User: What chemical problem does this site pose for a binder?

Model: The target, a beta-propeller-like domain protein of the translation initiation factor type from flowering plants, presents a strand edge that needs hydrogen-bond partners, beside aromatic and charged side chains. A binder has to suit them all at once. All structures and outcomes here are computed, not measured.

User: Here are the sequences.

Target: MVTCSSLKPGNPSDHRVVLNIFDVRTEKVMRDFKGSADEFAIGGTGGVSGVSWPVFRWSGGKEDKYFARLGKNVISVYETETFSLIDKKSIKVESVMDFSWSPTDPILALFVPELGGGNQPARVSLVQIPGKEELRQKNLFSVGDCEMYWQSNGDYLAVKVDRYTKTKKNTHWIRAFPHKGEGHPY

Starting minibinder: RDREELVLRSFDRDDDGDFKREVEIAFVRRRSGKLYLVQLTINSDDDEFIRRIMRRIARRVRKRYFN

Predicted starting complex, target first:
């Protein structure tokens, strides 16, 4: 089990971060990434702290074909075989906060929180890799944060949300986002 | 799924008790028999330190999975 280690308090944007990927058999550095904690989206924009490990995840399915990492307003997707950025270009997603890979298909679920004091609702988007086309988007009204959970067979994405209203807040419930039409007859 | 995860922390402290650097190592095993170490280093780019830790961990992992 990989657990996040915590950064010590202070100014996370002042920390320099190096993320290295090594091949265990050859002891070769396959790729490194360098930047500030802010550029790695560690420590959160907007004052939330406590995240110590950058969001870095290999894709589901067989062979861990892709991996992705979260950055400030971007998600960068790489091919594992070459350790190269797909199309030499990251996916620009303003204020993206998290992502999750489908366990079976090369599909990313992205979470973007509510923006502009509520003028832009939060949303979850499904993006096909490597082509980067958006397969589906769903707005989440009155939602401050969410956690994304894929069904193990990849047919559905469930979202656990914190929801608020004018008279109360912190209502928690789970929504399912069916991933349909893409080779799934039912 | 066919992943094994290893967490190792190593850090130096200054006189104030603040972490000067932190290394956390995790890895994934693929069905093809390849394993990668993913290493996070904070406030250090000392390549020799990083390589020493990586080699020590990689040796133990190789014994477990390839011998």
């Amino acid at each position: 089990m990989v657990t996040c280690s915590s950064l010590k308090p202070g100014n996370p944007s002042d920390h320099r971060v190096v993320l290295n990927i090594f091949d265990v058999r050859t002891e070769k550095v396959m790729r490194d990434f360098k930047g500030s904690a802010d550029e790695f989206a560690i420590g959160g924009t907007g004052g939330v702290s406590g995240v110590s490990w950058p969001v870095f995840r290999w894709s589901g399915g067989k062979e861990d074909k892709y991996f992705a990492r979260l950055g400030k307003n971007v998600i960068s997707v790489y091919e594992t075989e070459t350790f190269s950025l797909i199309d030499k270009k990251s996916i620009k997603v303003e204020s993206v906060m998290d992502f999750s890979w489908s366990p079976t298909d090369p599909i990313l679920a992205l979470f973007v929180p509510e923006l502009g004091g509520g003028n832009q609702p939060a949303r979850v988007s499904l993006v096909q890799i490597p082509g980067k086309e958006e397969l589906r988007q769903k707005n989440l009204f009155s939602v401050g944060d969410c956690e994304m959970y894929w069904q193990s067979n990849g047919d559905y994405l469930a979202v656990k949300v914190d929801r608020y209203t004018k008279t109360k807040k912190n209502t928690h419930w789970i929504r399912a986002f069916p991933h349909k039409g893409e080779g799934h007859p039912y | 799924r066919d992943r094994e995860e290893l967490v190792l922390r190593s850090f130096d402290r200054d006189d104030d008790g603040d972490f000067k650097r932190e290394v956390e190592i995790a890895f994934v095993r693929r069905r093809s028999g390849k394993l990668y170490l993913v290493q996070l280093t904070i406030n250090s780019d000392d390549d020799e330190f990083i390589r020493r830790i990586m080699r020590r961990i990689a040796r133990r992992v190789r014994k477990r999975y390839f011998n």

How do they meet?

Model: The binder's third strand pairs with target Arg16 to Val24, with its second strand and helix alongside. Each mutant is compared with the parent, the best design so far.

User: What does R31V+I57L+R60E do?

Model: It is predicted to strengthen binding and becomes the parent. In the second strand, Arg31 only grazed target Glu63, whereas Val31 rests against target Trp58 and Asp64, plausibly giving the indole a nonpolar neighbour. Helix positions 57 and 60 make no steady contact, but the pose shifts, so credit is uncertain.

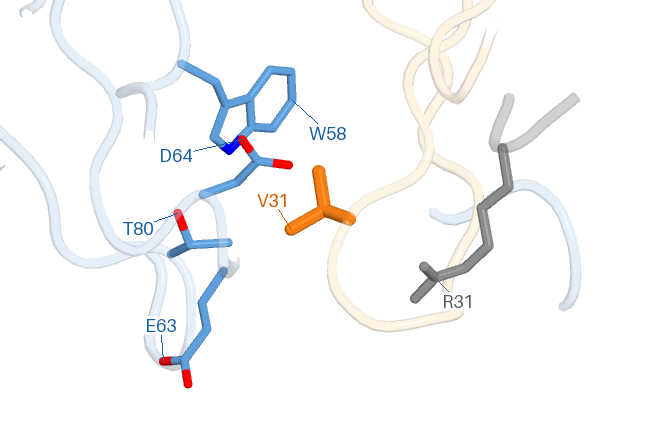
R31V near target Trp58, Glu63 and Asp64, with the old side chain gray, the new one orange and target residues blue. The close-ups each come from a single predicted structure, whose polar contacts are dashed; the text follows the consensus of the predictions, so the two can differ.

User: And R21H+I25L+S32R+T41I?

Model: Predicted binding is stronger, and these edits carry forward. Loop residue Ser32 hardly reached the target, but the long, positive Arg32 forms salt bridges with target Glu63 and Glu81, a likely contributor. Among the strand edits, His21 stays off the interface, Leu25 still touches target Trp53, and Ile41 keeps its backbone pairing.

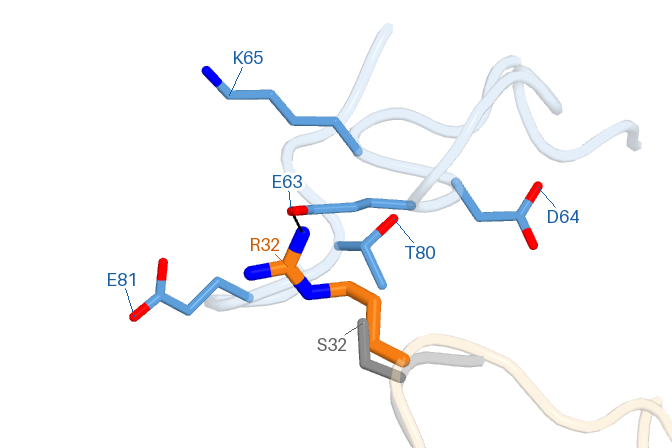
S32R with target Glu63, Thr80 and Glu81.

User: What about L37Y+L40R?

Model: It ranks far worse, with no reliable pose. In the pairing strand, Leu37 lay against target Phe22, and Leu40 against target Leu19 and Trp53. Putting a charge into the latter greasy patch may be costly.

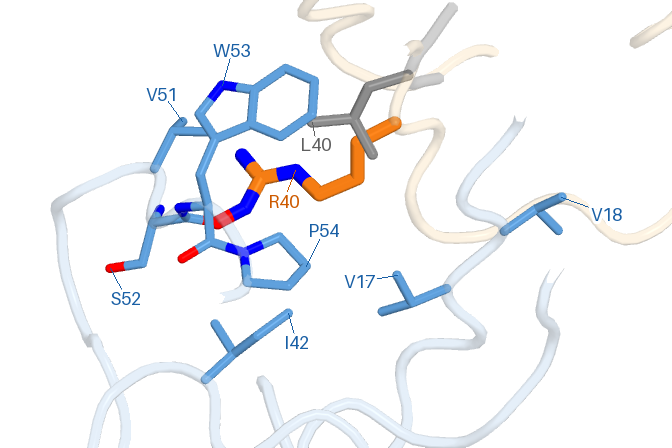
L40R with target Val17, Trp53 and Pro54.

User: V31R+Y36V+L40P+I42L?

Model: Predicted binding is much weaker, and the model cannot place the binder confidently. Val36 removes a ring that touched target Ile21, Met30, Trp58 and Phe83, proline suits a paired strand poorly, and Arg31 undoes the valine beside target Trp58. Any of these could contribute.

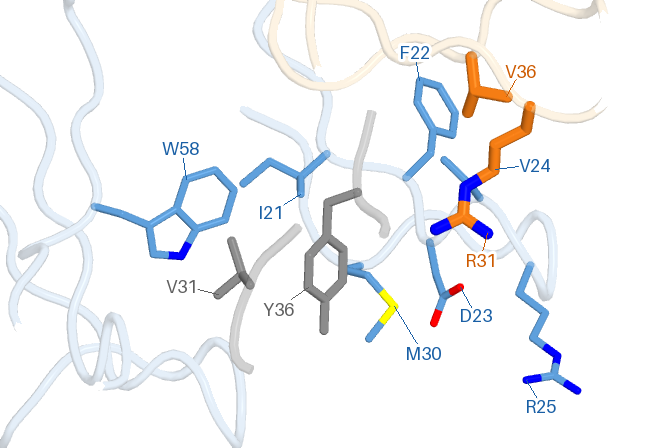
Y36V and V31R, laid onto the parent's pose, with target Ile21, Met30 and Trp58.

User: How does Y36F+I41T+F49Y+I53M fare?

Model: The modelled interaction gets weaker. Positions 36, 41 and 49 keep their partners, while helix residue 53 moves from target Ile42 to Ser52. The pose shifts and binder Glu60 leaves target Trp53, suggesting a less well seated helix.

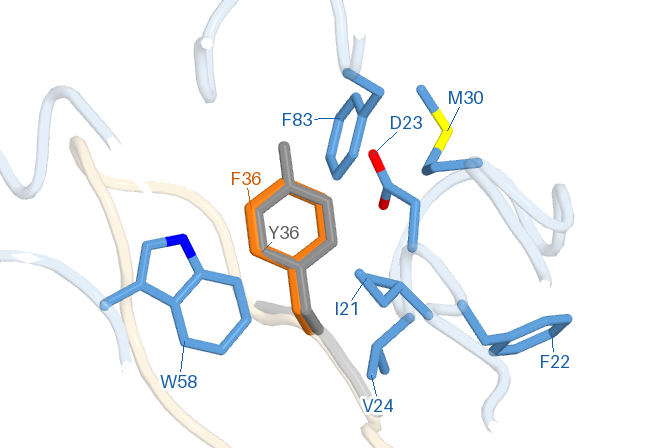
Y36F with target Ile21, Met30, Trp58 and Phe83.

User: R32K+L37F+F49M?

Model: This mutant ranks worse. Lys32 keeps the salt bridge to target Glu63 but loses Glu81 and Thr80, perhaps lacking arginine's reach. Phe37 still meets target Phe22, and Met49 in the helix retains target His15 and Ile42, adding Gly43.

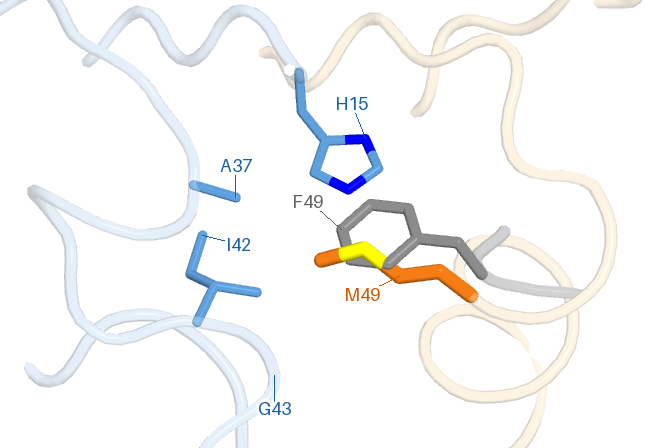
F49M with target His15, Ile42 and Gly43.

User: And L25F+I42M+E60R?

Model: It is predicted to weaken binding. Arg60 gives up Glu60's contact with target Trp53 and sits near target Arg57, where repulsion is plausible. Phe25 keeps target Trp53, and Met42 in the pairing strand settles against target Val17.

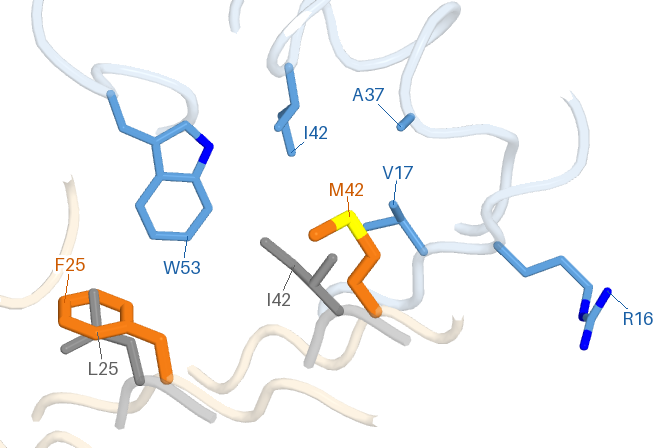
I42M and L25F with target Val17 and Trp53.

User: What happens with L37K+N43S?

Model: The modelled interaction gets stronger, making this the parent. Lys37 keeps the backbone bonding and contact with target Phe22, and Ser43 still pairs with target Arg16. Lysine can lie along an aromatic ring, but these unchanged contacts do not explain the gain.

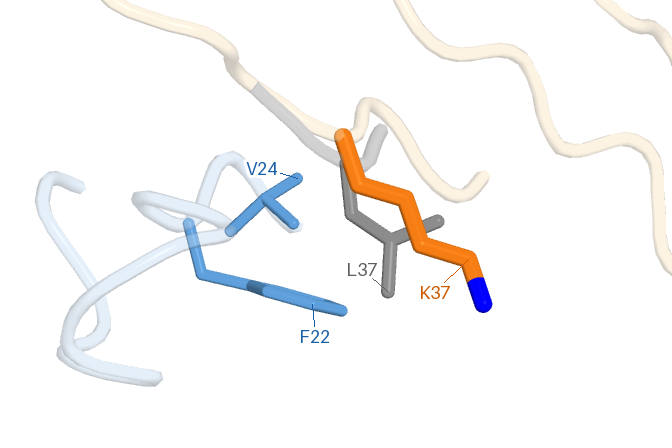
L37K with target Phe22 and Val24.

User: Y36F+K63R+Y65P?

Model: It ranks better and takes over as parent. At the helix end, Lys63 only brushed target Glu147, whereas Arg63 lies against target Glu147 and Tyr149. Tyr65 had no steady partner, but the backbone of Pro65 hydrogen-bonds to target Arg57, as does that of binder Arg64. Binder Arg59 also gains a salt bridge to target Glu147. Phe36 keeps tyrosine's contacts and appeared in a lower-ranked mutant too, so the newly engaged helix end and tail seem the likelier cause.

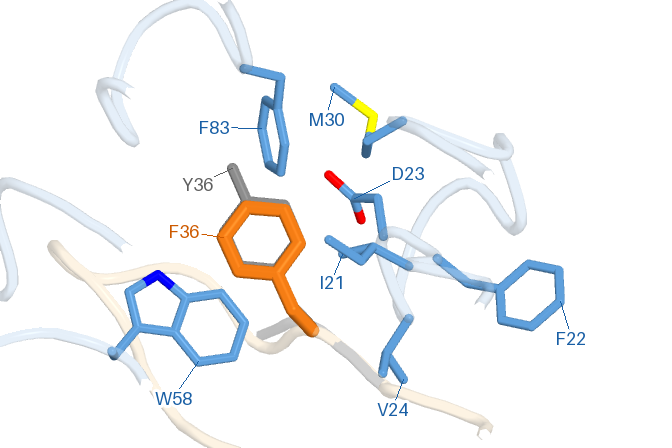
Y36F with target Ile21, Met30, Trp58 and Phe83.

User: What about I41Q+D45V+L57V?

Model: Predicted binding is far weaker. Gln41 still pairs with target Val18, loop residue 45 loses a faint contact with target Pro12, and Val57 still touches target Trp53. However, the helix loses its salt bridges to target Glu147 and Arg57, perhaps because the shorter valine seats it differently.

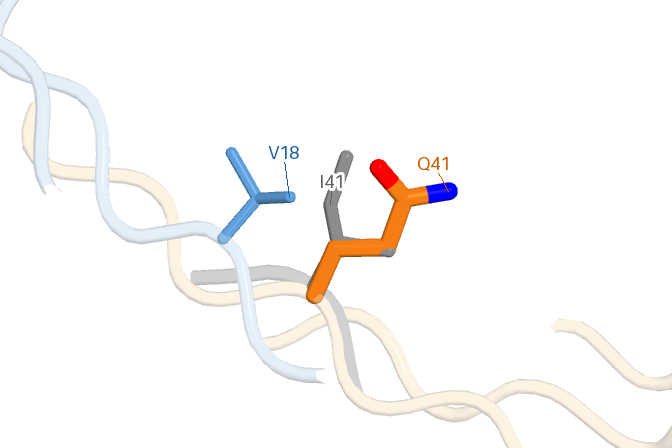
I41Q with target Val18.

User: R29F+Q39V+I53L+L57Y?

Model: The mutant ranks worse. In the second strand, Phe29 gains target Phe56 but forfeits arginine's salt bridge to target Asp64. Val39 keeps the strand pairing but loses glutamine's side-chain hydrogen bond to target Asn20. As the pose shifts, Leu53 moves from target Trp53 to Val51, and Tyr57 bonds to target Ser52. These new contacts apparently fail to compensate.

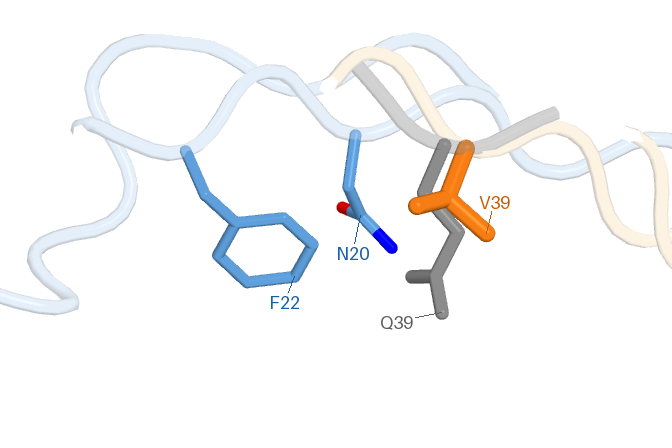
Q39V with target Asn20 and Phe22.

User: And F27H+L40Y+I41M+R63H?

Model: The modelled interaction weakens. Tyr40 extends beyond target Leu19 to Val17, Pro54 and Phe56, and Met41 stays paired. But second-strand His27 largely loses phenylalanine's hold on target Phe56 and Trp58, and His63 leaves target Glu147 and Tyr149. Those losses may outweigh the larger ring at 40.

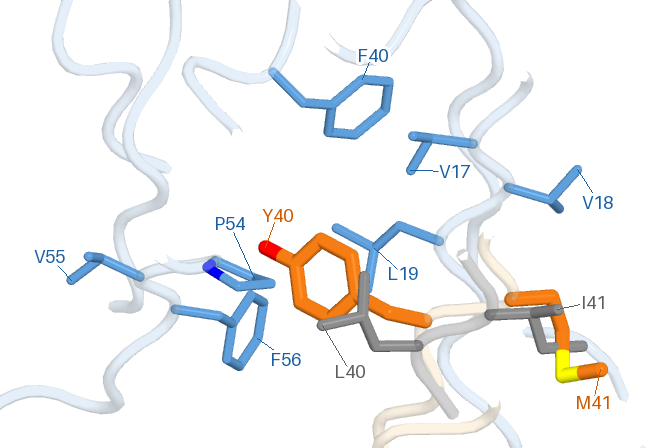
L40Y and I41M with target Val18, Leu19, Pro54 and Phe56.

User: How about I42T+R56G+P65S?

Model: It is predicted to weaken binding greatly. Thr42 gains a hydrogen bond to the backbone of target Arg16, but neighbouring binder Ser43 loses its pairing there. Gly56 removes a side chain that covered target Trp53 and may loosen the helix, while Ser65 loses proline's backbone bond to target Arg57.

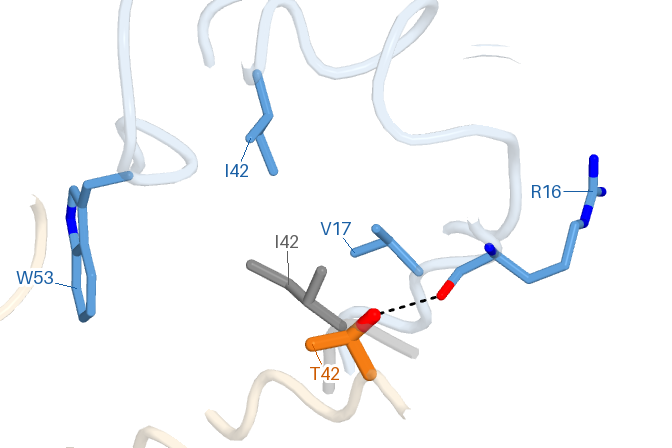
I42T with target Arg16, Val17 and Ile42.

User: L40A+R52P+L57I?

Model: This ranks far worse. The small Ala40 trades target Leu19 for Pro54, while Ile57 keeps target Trp53. Arg52 made only marginal contact, but proline there could distort the helix, which would fit its lost salt bridges to target Glu147 and Arg57.

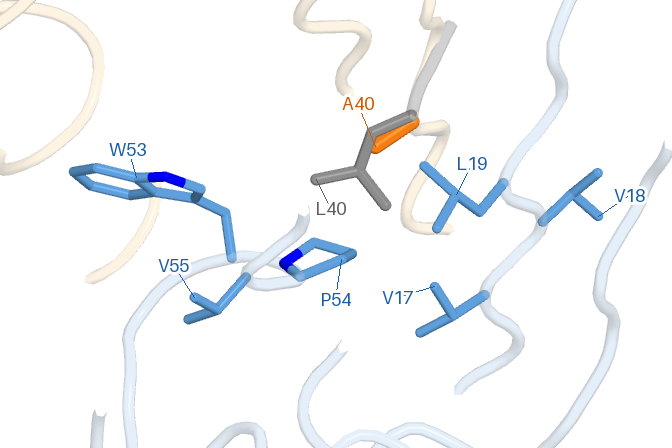
L40A with target Leu19 and Pro54.

User: F19Y+F49A+R64F?

Model: Predicted binding is much weaker. Loop residue Tyr19 still meets target Arg16, but Ala49 gives up most of the ring's contact with target His15 and Ile42. Arg64, though close to the like-charged target Arg57, formed a salt bridge with target Asp98 and a hydrogen bond to the backbone of target Phe99. Phenylalanine's side chain can supply neither.

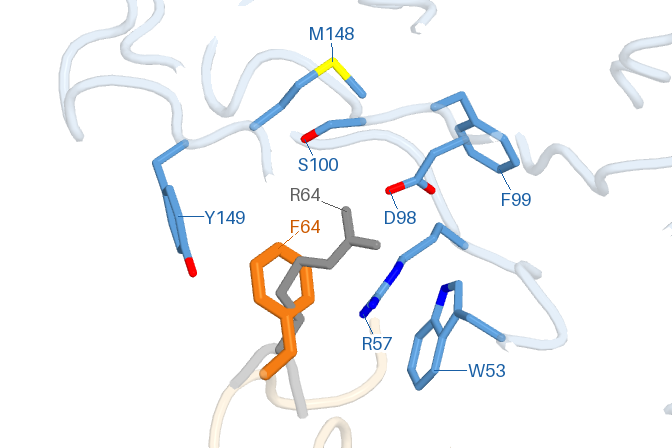
R64F with target Arg57, Asp98 and Phe99.

User: What does K34R+K37L do?

Model: The modelled interaction gets weaker, even though Arg34, in the pairing strand, turns a glancing contact with target Asp23 into a salt bridge. Leu37 keeps target Phe22, while binder Arg64 loses its backbone bond to target Arg57. This fits a preference for Lys37, though no mutant isolates it.

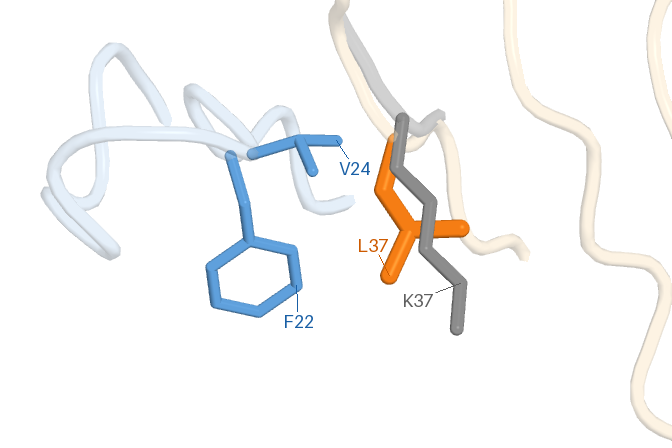
K37L with target Phe22 and Val24.

User: D45Y+R56V+R64I?

Model: It ranks worse. Tyr45 finds no steady partner, Val56 moves from target Trp53 to Val51, and Ile64 loses all of arginine's contacts. This again suggests that a nonpolar residue at 64 suits the patch around target Asp98 poorly.

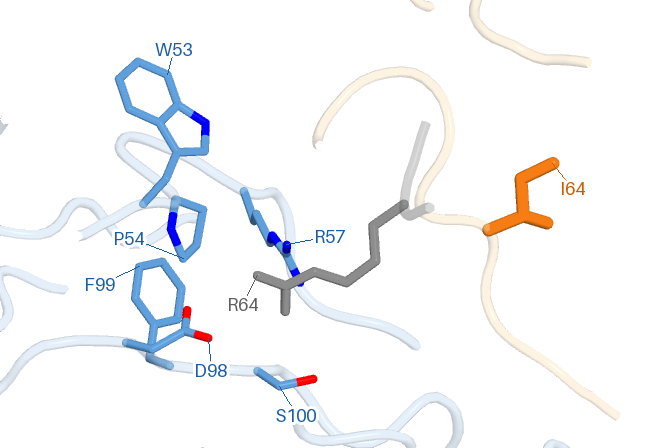
R64I with target Arg57, Asp98 and Phe99.

User: And K34F+D45N?

Model: Predicted binding is weaker. Phe34, like lysine, only skims target Asp23, and Asn45 loses a slight contact with target Pro12. The helix loses its salt bridges to target Glu147 and Arg57, which these local changes do not explain.

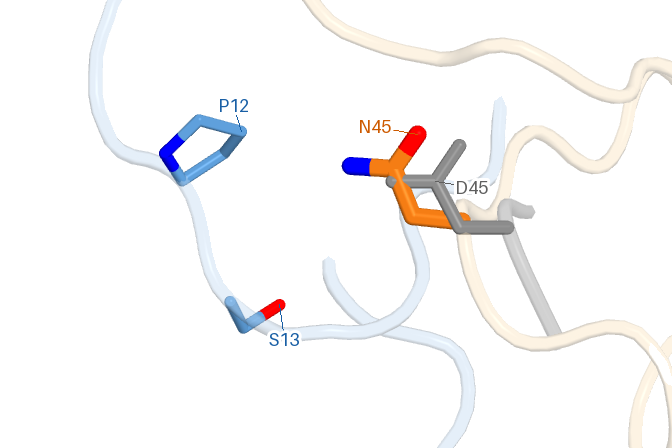
D45N with target Pro12 and Ser13.

User: Which design is best overall?

Model: The parent formed by Y36F+K63R+Y65P, which also carries R31V+I57L+R60E, R21H+I25L+S32R+T41I and L37K+N43S. It ranks far better than the start, with a confidently predicted interface.

Final sequence: RDREELVLRSFDRDDDGDFKHEVELAFVRRVRGKLFKVQLIISSDDDEFIRRIMRRLAREVRRRPFN

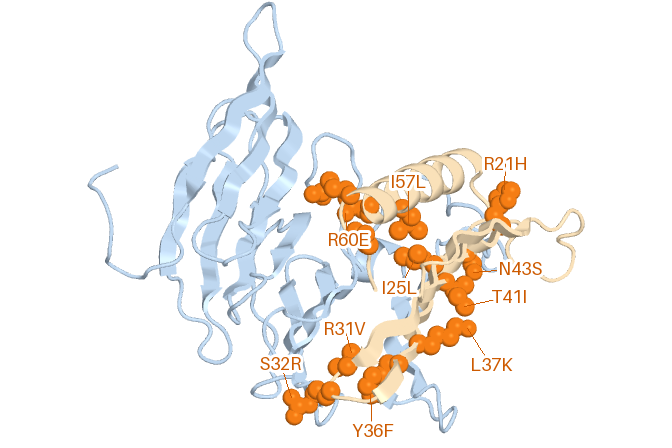
The final complex, with the target pale blue, the binder pale orange and side chains that differ from the start as orange spheres.

User: What does this target want from a binder?

Model: The predictions favor an unbroken strand at binder positions 35 to 43, paired with target Arg16 to Val24 and carrying an aromatic ring at 36, Lys37, Gln39 and Leu40. Binder Phe27 and Val31 give target Trp58 nonpolar cover, Phe49 meets target His15 and Ile42, and Ile53, Arg56 and Leu57 surround target Trp53.

Around that core they favor complementary charges: binder Arg29 for target Asp64, Arg32 for Glu63, Arg59 and Arg63 near Glu147, Glu60 for Arg57, and Arg64 for Asp98, with Pro65 in the tail.

They disfavor proline within the pairing strand or mid-helix, a positive charge at 40 or 60, small residues at 36, 49 or 56, and nonpolar residues at 64. Because the edits came in groups, each of these preferences is an inference.